Student: Which surface of the target, an exonuclease domain-containing protein from Actinomycetota, does this 63-residue minibinder cover?

Target: MVVDLETSGAAPSTGAGITEIGAVKVRGGVIIGEFETFVNPGVQISEFITQLTGITDRMLASAPTIGQVFPSFIEFLGPEAENVLVAHNAPFDVGFLKAAAAHLNYPWPNHHVADTARLARYVLTKDDVINCKLATLAEFFGATTSPTHRALDDARATVDVLHGIIERLGGFGITTLPQFKKVKKRLVSG

Starting binder: SELRRAFERFVRFLRLQKGADLLEDWERDGELYGRVRFPQNDNLILVFRYDPAKDNGILVRID

The predicted pose of the binder on its target:
Amino acid sequence: MVVDLETSGAAPSTGAGITEIGAVKVRGGVIIGEFETFVNPGVQISEFITQLTGITDRMLASAPTIGQVFPSFIEFLGPEAENVLVAHNAPFDVGFLKAAAAHLNYPWPNHHVADTARLARYVLTKDDVINCKLATLAEFFGATTSPTHRALDDARATVDVLHGIIERLGGFGITTLPQFKKVKKRLVSG
Amino acid sequence: SELRRAFERFVRFLRLQKGADLLEDWERDGELYGRVRFPQNDNLILVFRYDPAKDNGILVRID
């Protein structure tokens, strides 16, 4: 599962909350499901964040809270044995999700986590790209969905980046998401 | 300083999660400011003042 979050600020520890969740499930290179929701973070959205994301307090006022959304998100993620959690700069998204789980007293599942920004640094050089920002990688790999600061669009762009990374690994026979999960297991010691 | 470090973490969030380029930063009257460009938002340029109490930016102007 590839996930992207929009938030009201930089960190949950300093009062930011999740404002949008976008997630995409992929099997054999094909999208098999999408999850998208606004989330009422319980705090106001600054004009600065609204300028960047287009997400307003009005849009969030009728949205479910994180407590109402979290069980459905975990159900969409699915079992640990069958799914890898993927995000671009994954400590950011995982950090917000873990903070939400802790606040809700909801057990956090032990899924393997893959970070497309870290993976890109493995397979690309400075001659390939100037940086590993999502938009840069999406352009490099010819993604059909450009990042827009909307969670599902950015999750879809991350899927395209992931597929481009997997294609670069193709010299090792890695061409599908299930094969990619096998490679990740080999790279994780212990 | 603690204020400078917090500002730098916020700028890192903008760079990594919002695709921002930091064009310049400055300090005025004990406040930290940033001028940031967002290539994905049609090269939108925002000037903000960092608010350490909220760990967020206060929009100053749109360039």

Tutor: It covers a hydrophobic helical patch at target F48 and L52, a loop carrying G9 and A10, and a mixed surface including E6, N89, F92, K133 and H149. Every structure and binding effect discussed here is predicted by computation rather than measured.

Student: Each candidate makes replacements in the incumbent, the best binder so far. What does F13N do?

Tutor: It is predicted to destabilize the complex greatly. In the binder's helix, F13 rests against target G9, A10 and F92. Small, polar asparagine probably cannot cover that nonpolar patch, though the candidate cannot be placed reliably.

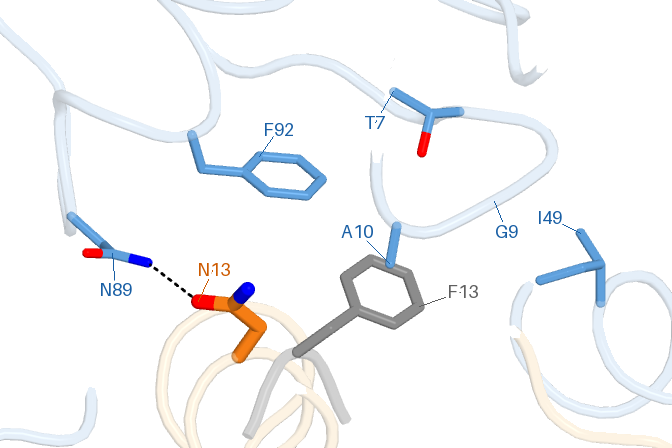
F13N near target G9, A10 and F92, with the old side chain gray, the new one orange and target residues blue. Only one of the repeated predictions is pictured each time, with dashes for its possible hydrogen bonds; the text follows the consensus of the predictions, so the two can differ.

Student: And Q17L/Q40F/D55K?

Tutor: Predicted affinity is lower. In the incumbent, Q17 meets target F92, Q40 meets target A135 and P147, and D55 hydrogen-bonds to target T14. Two amides turn hydrophobic and a charge reverses, but the new arrangement is uncertain and no replacement can be singled out.

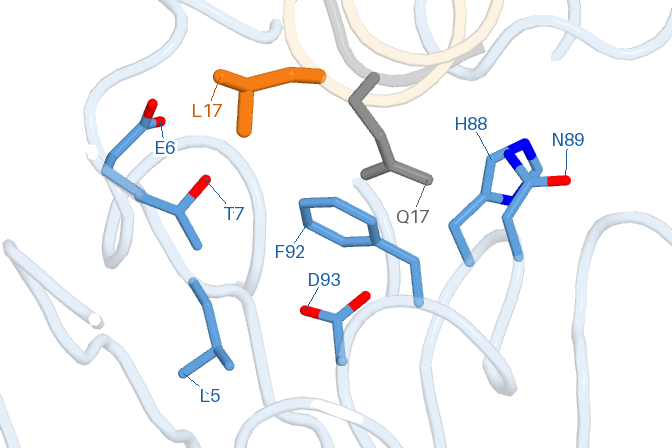
Q17L beside target N89, F92 and D93.

Student: What about Q40R?

Tutor: Predicted affinity is essentially unchanged, so the incumbent stays. This loop residue trades target A135 and P147 for H149, while binder K18 leaves target L52. The position seems to tolerate another long polar side chain.

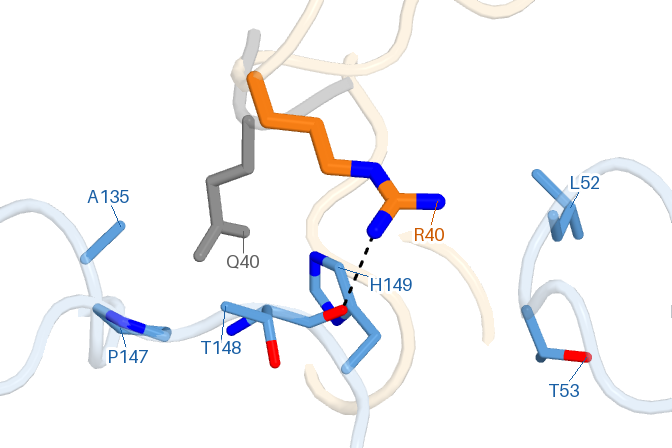
Q40R with target A135, P147 and H149.

Student: How does A20L/F48I/N56H fare?

Tutor: Its predicted affinity is far lower, with no dependable binding geometry. In the incumbent, A20's backbone bonds to target K133, N56 bonds to target S8's backbone, and binder F48 lies against target F48. Losing the aromatic pairing or crowding either bond could be responsible.

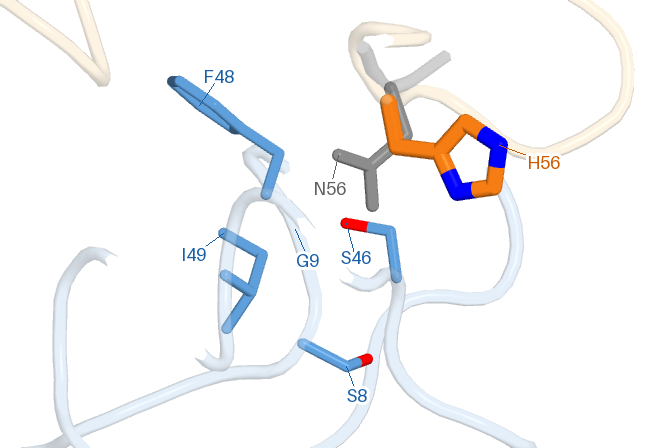
N56H near target S8, S46 and F48.

Student: And F13S/L16N/Q40F?

Tutor: Severe destabilization is predicted, and the new contacts are unclear. These positions normally meet the target around F92, N89 and A135, respectively. Serine at binder position 13 resembles the earlier asparagine, making it a plausible cause.

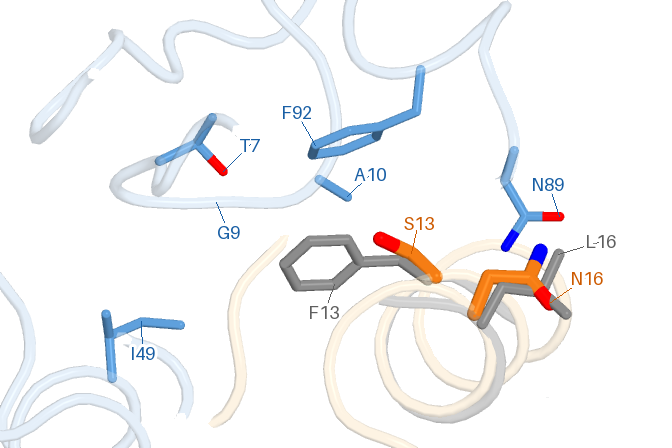
F13S and L16N, overlaid on the incumbent's pose, near target A10, N89 and F92.

Student: What happens with L44M?

Tutor: It is predicted to stabilize the complex, and becomes the incumbent. On the binder's third strand, leucine grazes target Q51, while flexible methionine also brushes L52. Binder R15 no longer sits near the similarly charged target K133. Either change may help, but such light contacts explain little.

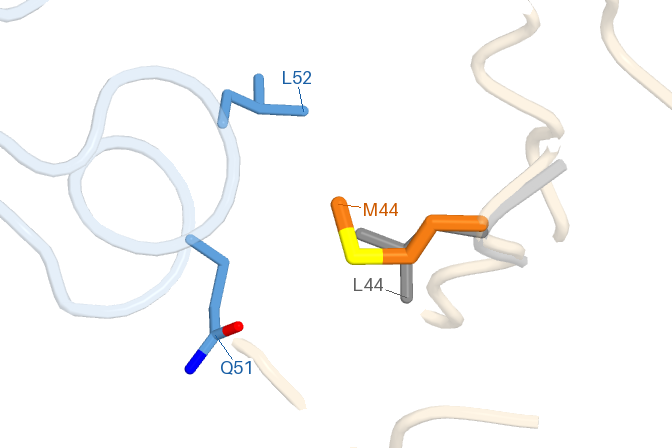
L44M beside target Q51 and L52.

Student: With M44 in place, what of N41Y/F48R/L59P?

Tutor: Predicted affinity is much lower, and no trustworthy pose emerges. Binder N41 normally hydrogen-bonds to target H149 and the L52 backbone, while binder F48 and L59 cover target F48. Tyrosine may not fit those bonds, arginine brings charge to a hydrophobic patch, and proline can disrupt a strand.

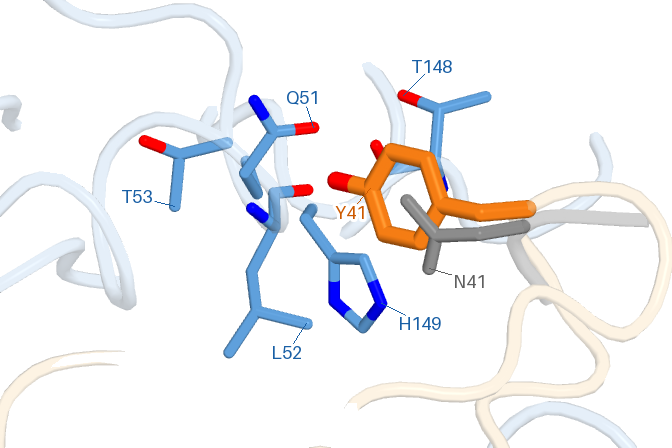
N41Y, overlaid on the incumbent's pose, near target L52 and H149.

Student: And K18L?

Tutor: This replacement is predicted to destabilize the complex. Leucine keeps the helix's contacts with target L52 and H149 but loses lysine's salt bridge to target E6. Elsewhere, binder F13 gains target I49 and binder L59 leaves target F48. The likely cost is giving up the bridge without making a new contact at position 18.

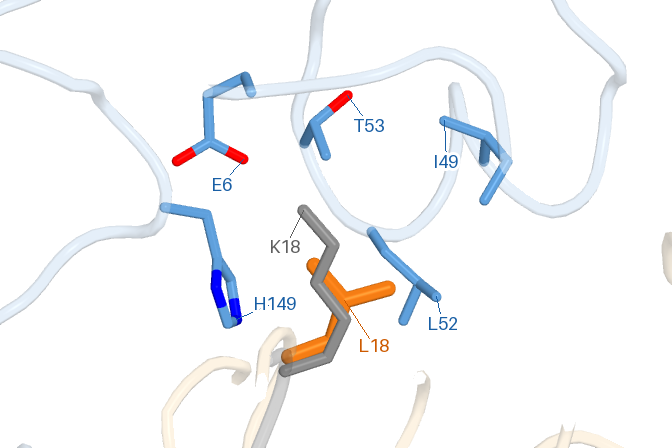
K18L among target E6, L52 and H149.

Student: What does F13I/A20L/D55E give?

Tutor: Lower predicted affinity. Binder I13 retains target A10 and F92 but misses G9. Position 20 swaps its backbone bond to target K133 for contact with L52, and binder E55 touches target T14 without hydrogen bonding. Binder N41 also loses its bonds, so weakened polar anchoring may contribute.

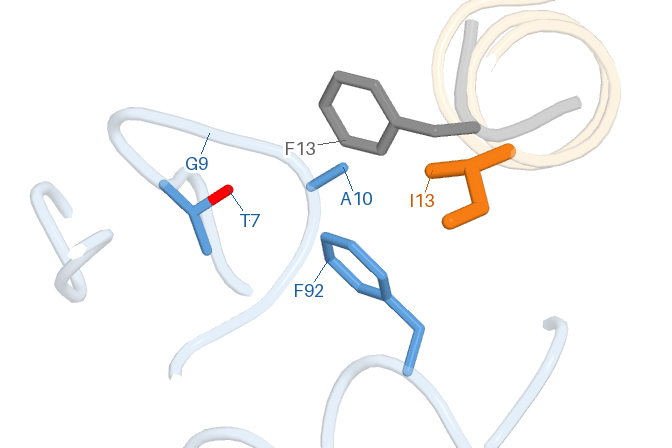
F13I with target G9, A10 and F92.

Student: How about D55F?

Tutor: Affinity is predicted to be lower. Phenylalanine on the fourth strand still touches target T14 but cannot hydrogen-bond as aspartate does. That loss apparently outweighs binder F13's added contact with target I49.

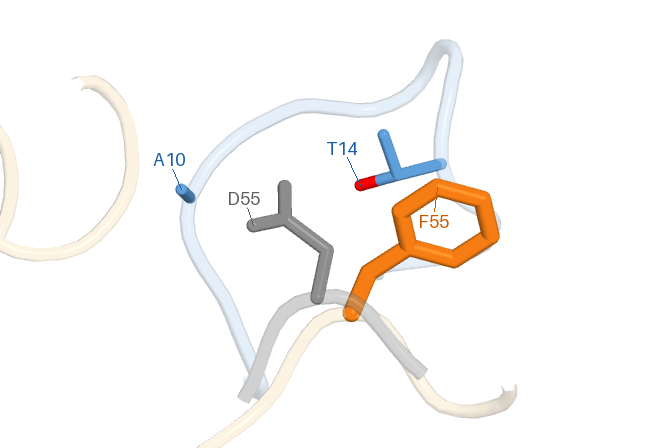
D55F near target A10 and T14.

Student: And L16K/Q40R/L59Q?

Tutor: Together they are predicted to destabilize the complex sharply, leaving its geometry uncertain. In the incumbent, L16's backbone bonds to target N89, and L59 lies against target E47 and F48. Q40R alone makes little difference in the starting binder, so suspicion falls on the positive lysine or the polar glutamine.

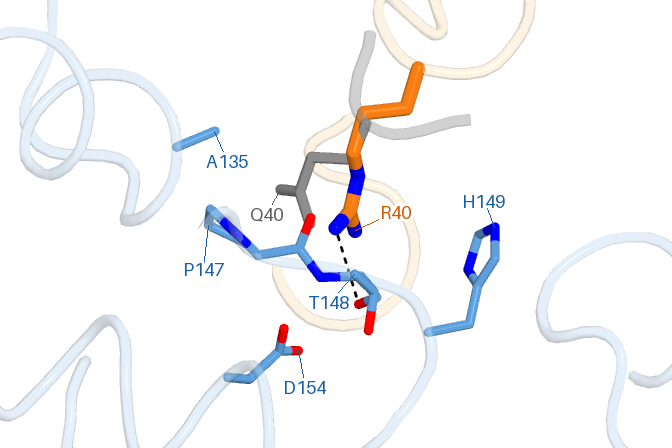
Q40R near target A135, P147, H149 and D154.

Student: What does G57A do?

Tutor: Predicted affinity is higher, and the replacement is carried forward. Glycine on the fourth strand only skims target S46 and F48, whereas alanine settles against that phenylalanine. Its methyl group probably fills a small hydrophobic gap.

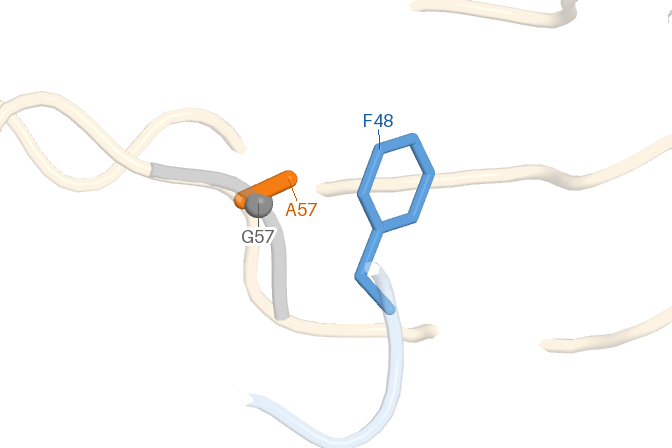
G57A beside target F48.

Student: And F10Y?

Tutor: It is predicted to destabilize the complex heavily. The incumbent's helical F10 presses on target A10, while tyrosine only grazes that area. Despite added strand contacts, binder K18 and N56 lose hydrogen bonds to target H149 and S8. The extra hydroxyl may shift how the binder sits.

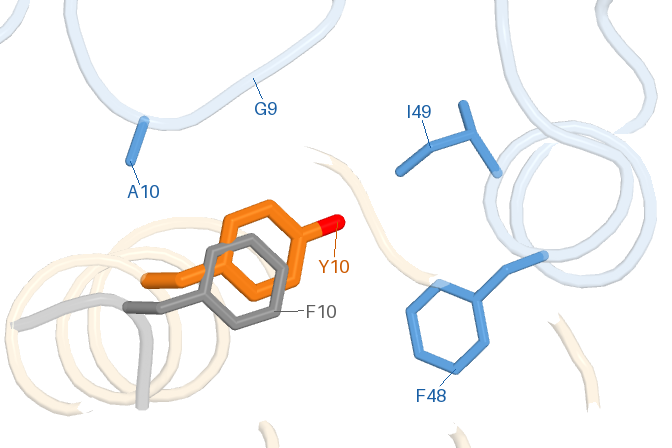
F10Y with target G9, A10, F48 and I49.

Student: What about L16D/K18Y/I62K?

Tutor: This candidate is predicted to stabilize the complex and takes over as incumbent. Binder D16 keeps the backbone bond to target N89 and adds packing there. Binder Y18 gives up the bonds to target E6 and H149, but spreads across L52, H149 and now T53. On the fourth strand, K62 turns a glancing contact with target Q51 into a hydrogen bond. These gains plausibly offset the losses, though no replacement earns the credit alone.

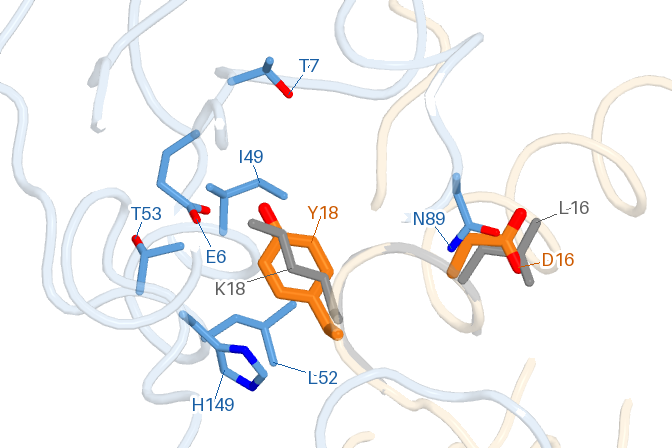
K18Y and L16D near target E6, L52, T53, N89 and H149.

Student: And Q17R/L46R/D55F?

Tutor: Predicted affinity is far lower. Binder R17 keeps target F92 and adds salt bridges to D4 and D93, plus bonds to the target backbone. Binder R46 stays on target F48 and bonds to Q51. However, binder positions 55 and 16 lose their hydrogen bonds to target T14 and N89. D55F is unfavorable alone, and burying arginines may be costly, but the contacts do not explain so large a drop.

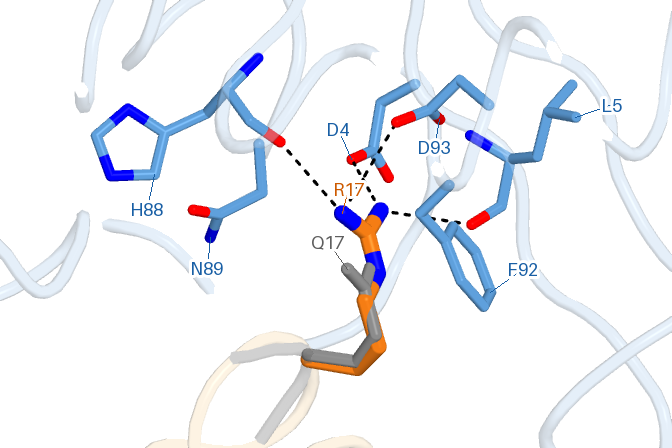
Q17R among target D4, L5, H88, F92 and D93.

Student: Which design is best overall?

Tutor: The one carrying L16D/K18Y/L44M/G57A/I62K, with a confidently modelled interface and far higher predicted affinity than the start.

Final binder: SELRRAFERFVRFLRDQYGADLLEDWERDGELYGRVRFPQNDNMILVFRYDPAKDNAILVRKD

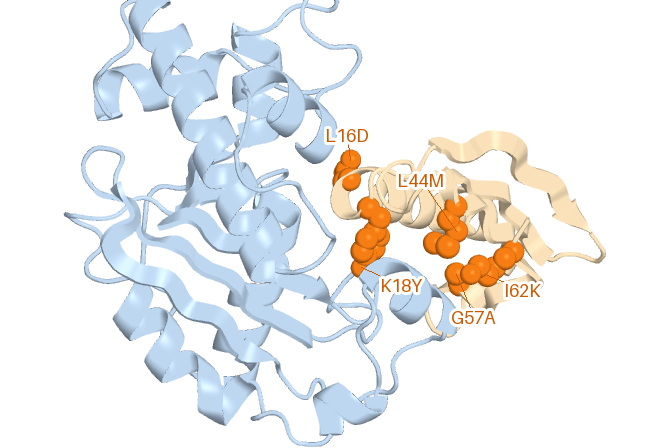
The final complex, with the target pale blue, the binder pale orange and side chains differing from the start as orange spheres.

Student: What does this target want from a binder?

Tutor: The predictions favor phenylalanines at binder positions 10 and 13 against the target's A10 loop, and hydrophobic cover for target F48 from binder L14, F38, L46, F48 and a small A57, with M44 beside target Q51. They favor hydrogen-bonding side chains at binder N41, D55 and N56, and D16, Y18 and K62 as a set, while position 40 accepts glutamine or arginine. They disfavor a small polar residue at 13, tyrosine at 10, leucine at 18 and phenylalanine at 55. Less certainly, since those replacements come only in groups, they disfavor charged or polar residues facing target F48.